Biochemist: How does an antibody grip a mostly helical surface that mixes acids, bases and exposed hydrophobic side chains? That is the problem this site on catenin alpha like 1 poses.

Target: MAASSGPAGVGGAGPSGFAFDSGLEIKTRSVEQTLLPLVSQITTLINHKDNTKKSDKTLQAIQRVGQAVNLAVGRFVKVGEAIANENWDLKEEINVACIEAKQAGETIAALTDISSLNHTESDGQITIFTDKTGVIKAARLLLSSVTKVLLLADRVVIKQIITSRNKRIIIYNLRKNS

Starting antibody Fv: VH: EVQLQESGAELMKPGASVKISCKATGYTITDDDAEWIKQRPGHSLEWIGEIETDVGSAYYNEKVKGKVTFTADASSNTAYMQLSSLTSEDSAVYYCARGLFVFDYWGQGTTLTVSS VL: DIELTQSPATLSVTPGDSVSLSCRASQSVKSYLHWYQQKSHESPRLLIKYAKYTQSGIPSRFSGSGSGTDFTLSINSVETEDFGVYFCQQSSAFPPTFGGGTKLDIK

Folding the sequences together gives this model.
């Protein structure tokens, strides 16, 4: 299944404008805005490949977008890992989602690399997409894992807001001296 | 809760065909691919292939090319695997599974016995 | 296809023992290796994903380690419900493949 363009329905939007750690939300939202268009672009380029030879220009575009996806995923994973290191109760969940995203990005880059897709017996353009299932699975894993990281980042922000409110309630009650 | 319920055990003769079902509950089957895994007695697990349940596209391990056919029915929330031209080498437990590269939800398995 | 070789093939232990199960890949699978438990007459159950991350609901006595080609599943203080067969599975290269399994028998 190809990723839908602008998958805001997948839960891309976190709590806006009220993040207790707005730096974390801004960083994750910025990477999401960069990453999702690239994933949409690679799925579109791959779908135009079915049973049809592609020009060298199109194959180079596929490779370039695959590399761009992997680089963007790398930056996204670094942000996710930083969030995980500061949030012990969500650390394992965030780290697993980050590894899933990392694997997906690496797989997309590997399967779209022209040199790794060449075949000794046939036109290399045709053989490039004999692993179409692998690319589609990697794209699905990427979208799923990025969504998990974004949802977990939102939970971190919500937890920080609740904790801050609870501290204010405790301080208020202490001042009142019952 | 996600569950995968497979059809019951089958006793078949060589040359016959059989269709194994995998009904999903706790999620909509068209939201994820359905995976099929074979386990012969005393052997390890072997990935058979998958079906993109939303569009009906199926992908098979080369080792089973021509032996199996995958289908899915969104209205019954069920995936199917049909095996044809059965031989004793097809005697195994067949699992359906869900998961992307890691199989975290498995059916209970369908035992297929092929004997004359 | 990437081959996964598991050792030992069979391991007999007394409850309370600690054990290590080995999985060796024919080429690097990075950290993309997963462990399953299969008890008698049951379907496989995911234990460890991505070499070291324990699946939700799995007891803490199970742990995983390794990267590249060499991986280990450790069970600290084996319990009677732990006997069965353990499989490793790689997702680094298509198609996914499984090891031959290690049977954990309780004396």
């Amino acid at each position: 299944m190809a990723a839908s363009s602008g998958p805001a329905g997948v839960g891309g939007a976190g709590p806006s404008g009220f993040a207790f750690d707005s730096g974390l939300e801004i960083k994750t939202r910025s990477v999401e805005q960069t990453l999702l268009p690239l994933v949409s672009q690679i799925t579109t380029l791959i779908n135009h490949k079915d049973n049809t030879k592609k020009s060298d220009k199109t194959l180079q575009a596929i490779q370039r977008v695959g590399q761009a996806v992997n680089l963007a995923v790398g930056r996204f994973v670094k942000v996710g890992e930083a969030i995980a290191n500061e949030n012990w109760d969500l650390k394992e969940e965030i780290n697993v989602a980050c590894i899933e995203a990392k694997q997906a990005g690496e797989t997309i880059a590997a399967l779209t690399d022209i040199s790794s897709l060449n075949h000794t017996e046939s036109d290399g353009q045709i053989t490039i997409f004999t692993d179409k299932t692998g690319v589609i699975k990697a794209a699905r894993l990427l979208l799923s894992s990025v969504t998990k990281v974004l949802l977990l980042a939102d939970r971190v922000v919500i937890k920080q807001i609740i904790t801050s409110r609870n501290k204010r309630i405790i301080i208020y009650n202490l001042r009142k001296n019952s | 809760e996600v569950q995968l319920q497979e059809s019951g055990a089958e006793l078949m003769k060589p040359g016959a065909s059989v269709k194994i079902s995998c009904k999903a509950t706790g999620y909509t089957i068209t939201d994820d691919d359905a995976e099929w895994i074979k386990q012969r007695p005393g052997h390890s697990l072997e990935w058979i292939g998958e079906i993109e349940t939303d569009v009906g596209s199926a992908y098979y391990n080369e080792k089973v090319k021509g032996k199996v056919t995958f289908t899915a029915d969104a209205s019954s929330n069920t995936a199917y695997m049909q095996l044809s031209s059965l031989t004793s080498e097809d005697s195994a437990v067949y699992y359906c599974a869900r998961g992307l590269f890691v199989f975290d939800y498995w059916g209970q398995g369908t035992t297929l016995t092929v004997s004359s | 296809d990437i081959e996964l070789t598991q050792s030992p093939a069979t391991l007999s232990v007394t409850p309370g023992d600690s054990v290590s199960l080995s999985c060796r890949a024919s080429q690097s699978v990075k950290s993309y290796l997963h462990w399953y438990q299969q008890k008698s007459h049951e379907s496989p159950r995911l234990l460890i994903k991505y070499a070291k991350y324990t699946q939700s609901g799995i007891p803490s006595r199970f742990s995983g380690s390794g990267s590249g080609t060499d991986f280990t599943l450790s069970i600290n203080s084996v319990e009677t419900e732990d006997f069965g067969v353990y499989f490793c599975q790689q997702s680094s290269a298509f198609p996914p493949t499984f090891g031959g399994g290690t049977k954990l028998d309780i004396k």

Structural biologist: It has to pair the charges while covering the greasy patches. Every structure and binding outcome here is computed rather than measured. H: and L: mark the antibody's heavy and light chains, each numbered sequentially, and unprefixed residues are the target's. The starting design is our first reference.

Biochemist: What is your verdict on L:K30S+L:S31Y+L:Y53L: help, hindrance or neither?

Structural biologist: A large predicted hindrance. In the reference, L:K30 forms a salt bridge with E106, L:S31 grazes I99, and L:Y53 lies across E92, N95, V96 and I99. The variant cannot be placed reliably, so its contacts are unknown. Losing both a charge pair and a broad ring plausibly hurts.

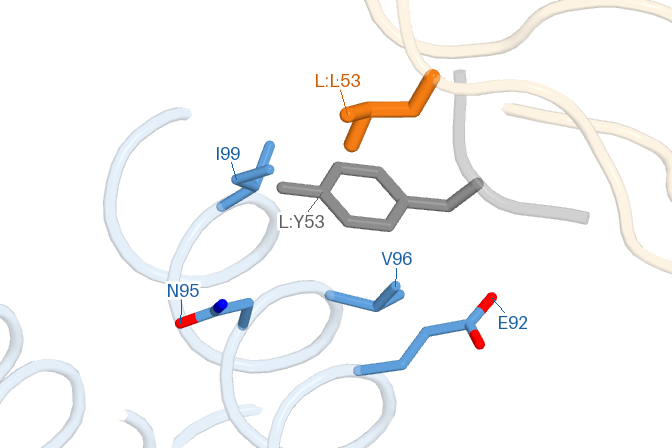
L:Y53L beside E92, N95, V96 and I99, with the old side chain gray, the new one orange and target residues blue. These views use one predicted model apiece and draw its polar contacts as dashes; some don't hold up in repeat predictions, and the text doesn't count them.

Biochemist: Can I order H:Y59L+H:F101W+L:Y50V+L:F94W without worrying about losing binding?

Structural biologist: No, predicted binding drops sharply, and no dependable pose emerges. H:Y59 and L:F94 rest against T133, H:F101 meets L141, and L:Y50 covers V96, I99 and E100 while hydrogen-bonding to Q103. Valine cannot make that side-chain bond and tryptophan may crowd its neighbors, but the effects are inseparable.

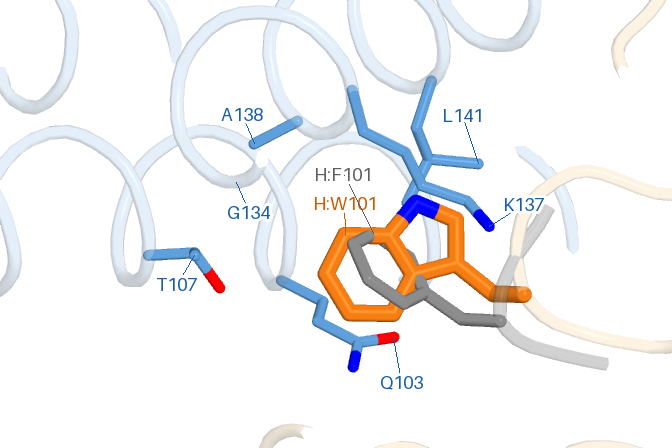
H:F101W with Q103, T107, K137, A138 and L141.

Biochemist: Is H:E52L+L:F94L harmful or helpful?

Structural biologist: Helpful, the predictions say, and it becomes the reference. H:E52 lies against R140 without a salt bridge, whereas leucine settles onto T133 and I136, which probably suits that partly nonpolar patch better. L:L94 gives up the phenylalanine's contact with T133, and L:Y50 gains packing against Q103. Neither change is tested alone.

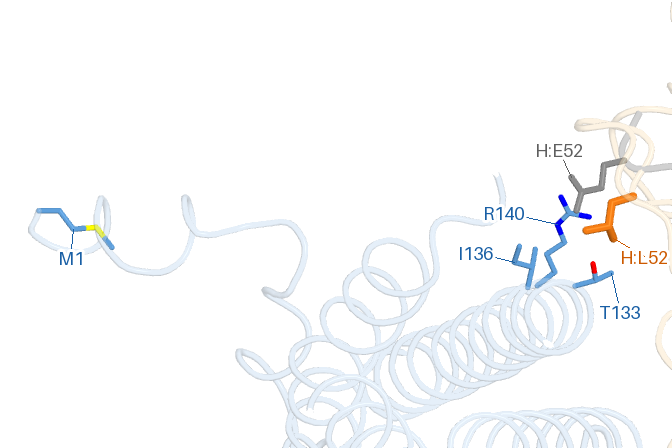
H:E52L with T133, I136 and R140.

Biochemist: Is it correct that H:D54N+H:L100Y+L:Y32W+L:Y53T outperforms the reference?

Structural biologist: No, it is predicted to fall far short, with no trustworthy placement. The changes remove the charge that pairs H:D54 with R140, enlarge H:L100 beside L141, and shrink L:Y53. Tryptophan also lacks the hydroxyl of L:Y32, which leans on Q103 and hydrogen-bonds to E106. Any of these could contribute.

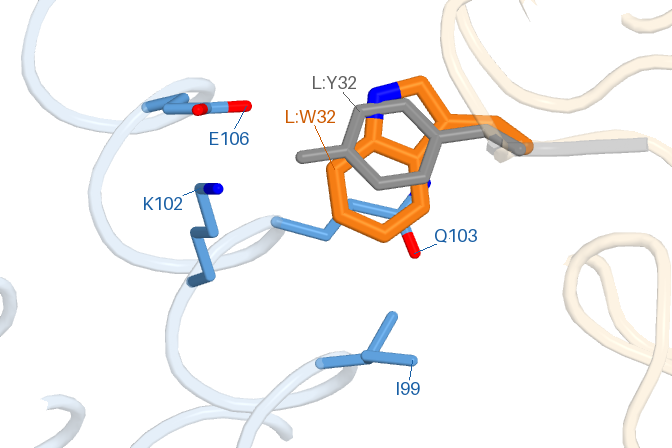
L:Y32W, laid onto the earlier design's pose, with I99, K102, Q103 and E106.

Biochemist: Consider L:Y50K+L:Y53R+L:S91N. Does it raise, lower or preserve binding?

Structural biologist: It lowers predicted binding greatly and leaves the pose uncertain. Positive charges might look attractive near E92 and E100, but the tyrosines also cover V96 and I99, and flexible charged chains are probably poor substitutes there. Asparagine may also disturb the hydrogen bonds L:S91 makes with Q103.

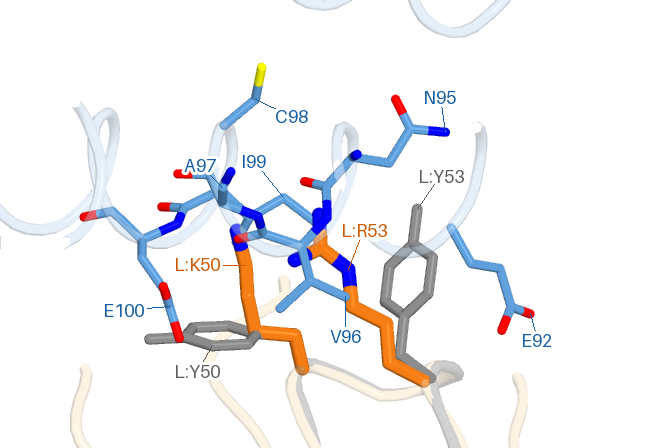
L:Y53R and L:Y50K, laid onto the earlier design's pose, with E92, N95, V96, I99 and E100.

Biochemist: Does H:L52V+H:F101S+L:Y32P bind more tightly or more loosely than the reference?

Structural biologist: Much more loosely, by prediction, and where it sits is unclear. Valine shortens the reach toward T133 and I136. Serine removes a ring that in this reference touches Q103, A138 and L141. Proline forfeits the tyrosine's bond to E106 and may distort its loop.

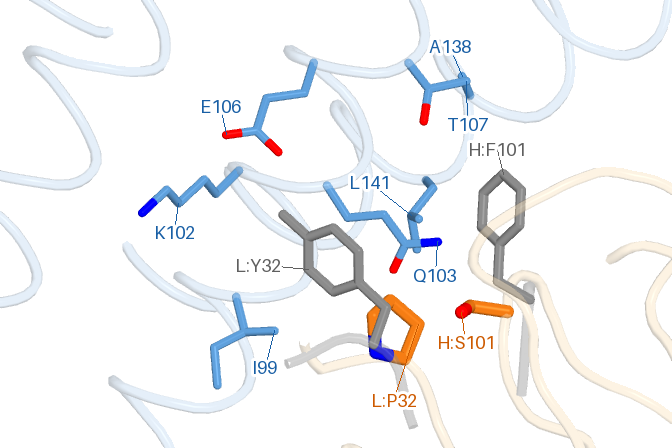
H:F101S and L:Y32P with Q103, E106, A138 and L141.

Biochemist: Your verdict on H:L100I+H:F101Q?

Structural biologist: A major hindrance to modelled binding, with no convincing pose. Both original residues contact L141. Isoleucine stays hydrophobic but branches nearer the backbone, while glutamine puts a polar amide where the ring was. I suspect poorer coverage of L141, though either change could be responsible.

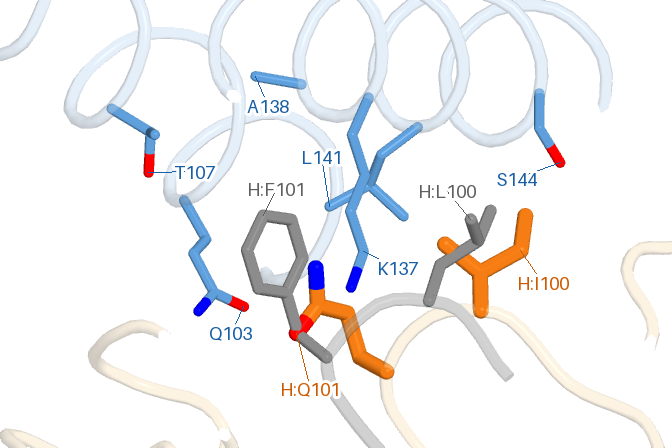
H:F101Q and H:L100I with Q103, K137, A138 and L141.

Biochemist: Can I safely order L:K30D+L:S31A+L:Y50R+L:S91T?

Structural biologist: No, binding is expected to fall steeply, and the complex has no settled arrangement. Aspartate faces E106 with a like charge, inviting repulsion. Arginine replaces the ring over I99, E100 and Q103. The other changes are subtler, trimming a residue that grazes I99 and adding a methyl beside Q103.

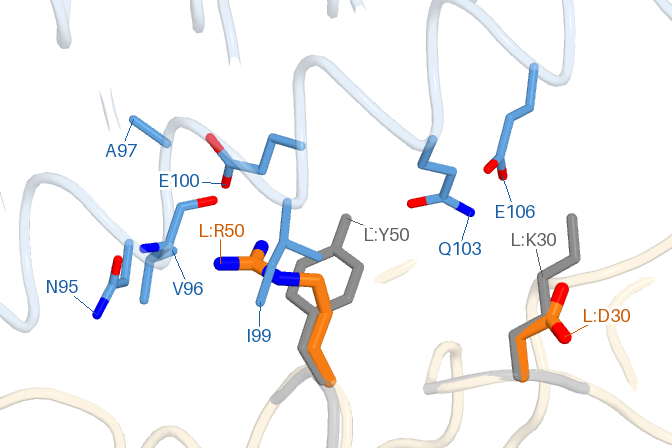
L:Y50R and L:K30D, laid onto the earlier design's pose, with I99, E100, Q103 and E106.

Biochemist: Is H:A58T+H:L100G+H:F101Y harmful or helpful?

Structural biologist: Helpful, as computed, so all three carry forward into the reference. H:T58 makes a backbone hydrogen bond to T133, where alanine had no lasting contact, and H:S57 bonds there too. H:G100 trades contact with L141 for a backbone hydrogen bond to K137. H:Y101 keeps Q103 and L141 and exchanges A138 for K137. H:E35 loses a salt bridge to K137, but glycine may let the loop approach closely enough to compensate.

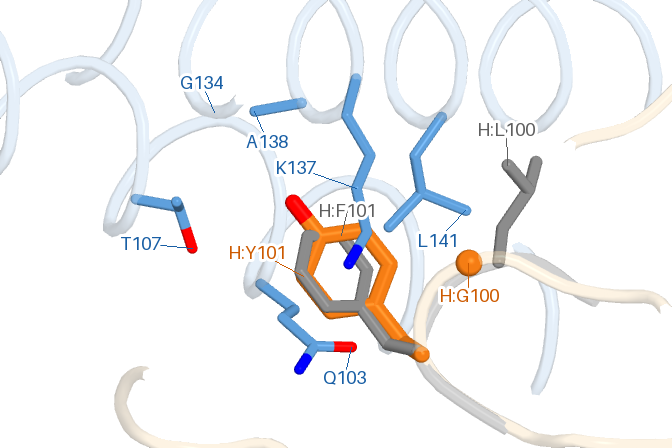
H:F101Y and H:L100G with Q103, K137, A138 and L141.

Biochemist: Would I be correct that H:E50Q+H:D54G+H:Y101G+L:Y50A beats the reference?

Structural biologist: No, its predicted binding is far weaker and its position unresolved. It removes the charges with which H:E50 holds K137 and H:D54 holds R140, along with the rings flanking Q103. With so much stripped away, no single loss can be blamed.

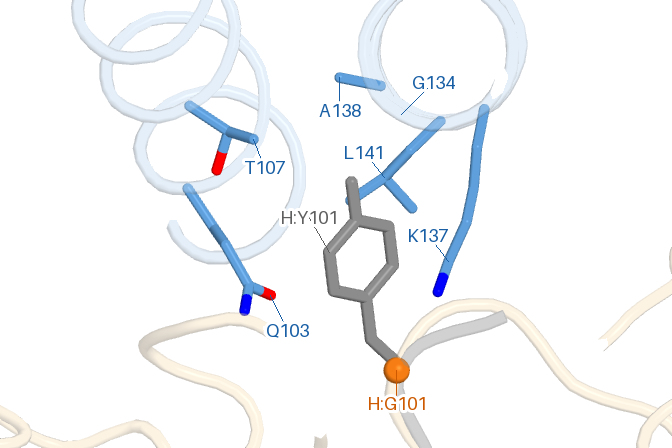
H:Y101G, laid onto the earlier design's pose, with Q103, K137, A138 and L141.

Biochemist: Take H:A34I+H:D54K+H:V55Y+L:S91F. Is binding raised, lowered or preserved?

Structural biologist: Raised, in the prediction, making this the reference. H:K54 abandons the salt bridge to R140, but H:D32 forms one, and H:E35 regains K137. H:Y55 rests against I136, where valine only skimmed R140. L:F91 loses serine's side-chain hydrogen bond to Q103 but keeps the backbone one. Elsewhere, L:K49 picks up V96 and H:S57 loses its bond to T133. Position H:34 has no stable target contact before or after. Added nonpolar coverage may help, and the H:D54 bridge appears replaceable.

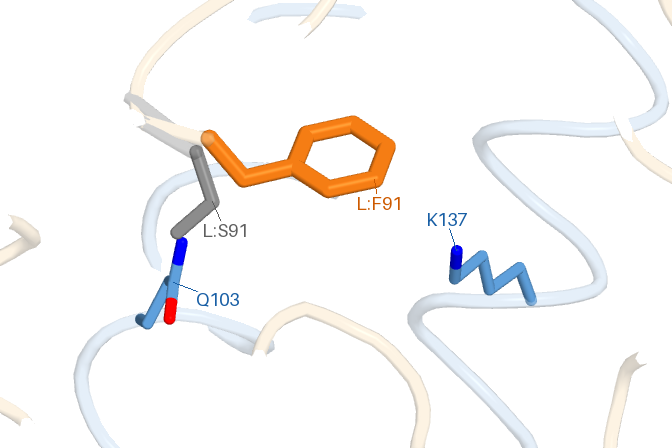
L:S91F with Q103 and K137.

Biochemist: Does H:Y101K+L:Y32L+L:Y53F bind more tightly or more loosely?

Structural biologist: Far more loosely, the modelling suggests, without a credible pose. Lysine puts a positive charge beside K137 and removes the ring touching L141. Leucine cannot reproduce the hydrogen bond from L:Y32 to E106. L:Y53F removes only a hydroxyl and might be harmless alone, but this round cannot tell us.

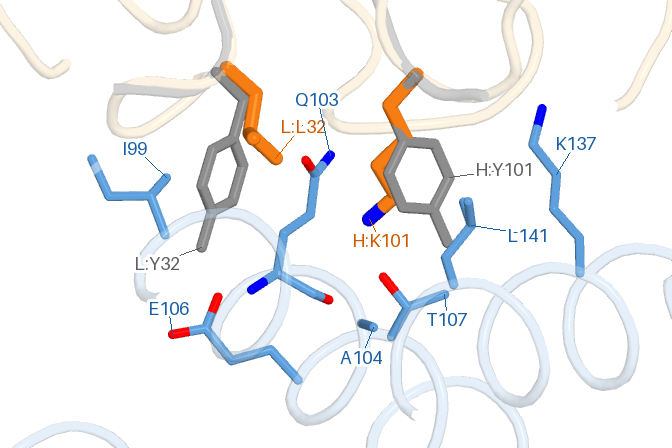
H:Y101K and L:Y32L, laid onto the earlier design's pose, with Q103, E106, K137 and L141.

Biochemist: And H:D32H+L:A93L: help, hindrance or neither?

Structural biologist: Neither, really; predicted binding is about level, and the reference stays. Histidine merely brushes R140 where aspartate made a salt bridge, and H:Y59 loses contact with D131. Position L:93 stays clear of the target. Perhaps H:D33, which also pairs with R140, is enough.

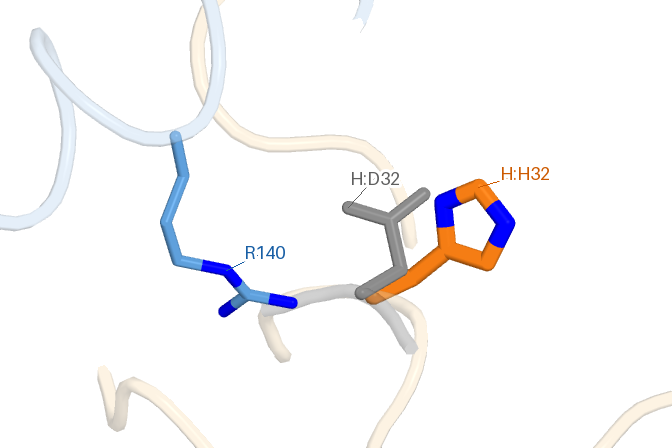
H:D32H beside R140.

Biochemist: Can I order L:S31V+L:A93L without losing binding?

Structural biologist: Yes, binding is predicted to hold steady, though neither change is kept. Valine, like serine, only grazes I99, and L:L93 again finds no lasting partner. L:K49 loses V96 at little apparent cost. Extra hydrophobic bulk seems to add little where it hardly reaches the target.

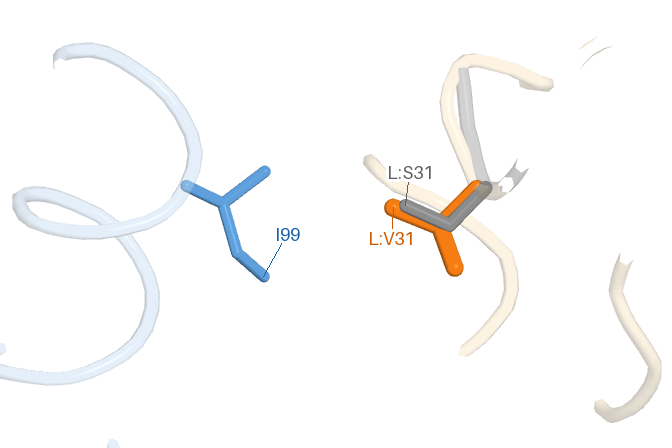
L:S31V beside I99.

Biochemist: Which design comes out best overall?

Structural biologist: The one combining H:E52L+L:F94L, H:A58T+H:L100G+H:F101Y and H:A34I+H:D54K+H:V55Y+L:S91F. It is predicted to bind far better than the start, with a confidently modelled interface.

Its sequence: VH: EVQLQESGAELMKPGASVKISCKATGYTITDDDIEWIKQRPGHSLEWIGEILTKYGSTYYNEKVKGKVTFTADASSNTAYMQLSSLTSEDSAVYYCARGGYVFDYWGQGTTLTVSS VL: DIELTQSPATLSVTPGDSVSLSCRASQSVKSYLHWYQQKSHESPRLLIKYAKYTQSGIPSRFSGSGSGTDFTLSINSVETEDFGVYFCQQFSALPPTFGGGTKLDIK

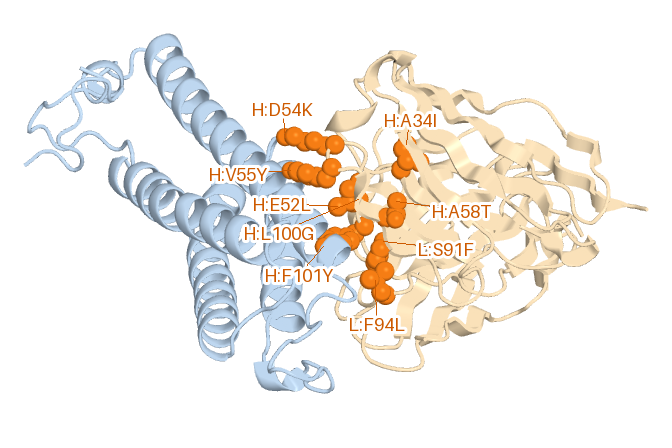
The whole final complex, with the target pale blue, the binder pale orange and side chains that differ from the start as orange spheres.

Biochemist: So what does this target want from a binder?

Structural biologist: The predictions favor aromatic coverage with well-placed charge pairs. Tyrosines at L:32, L:50 and L:53 cover the helix from E92 to E106, with hydrogen bonds to Q103 and E106, and L:K30 pairs with E106. H:Y101 spans Q103, K137 and L141. Acids at H:35 and H:50 hold K137, and H:D33 holds R140, while the bridges from H:32 and H:54 look dispensable.

They also favor H:L52 and H:Y55 against I136, and backbone hydrogen bonds from H:T58 to T133, H:G100 to K137 and L:F91 to Q103. They argue against replacing the light-chain tyrosines or the ring at H:101 with small or charged residues, and against an acid facing E106. Because the changes always come in groups, each single-position preference remains an inference.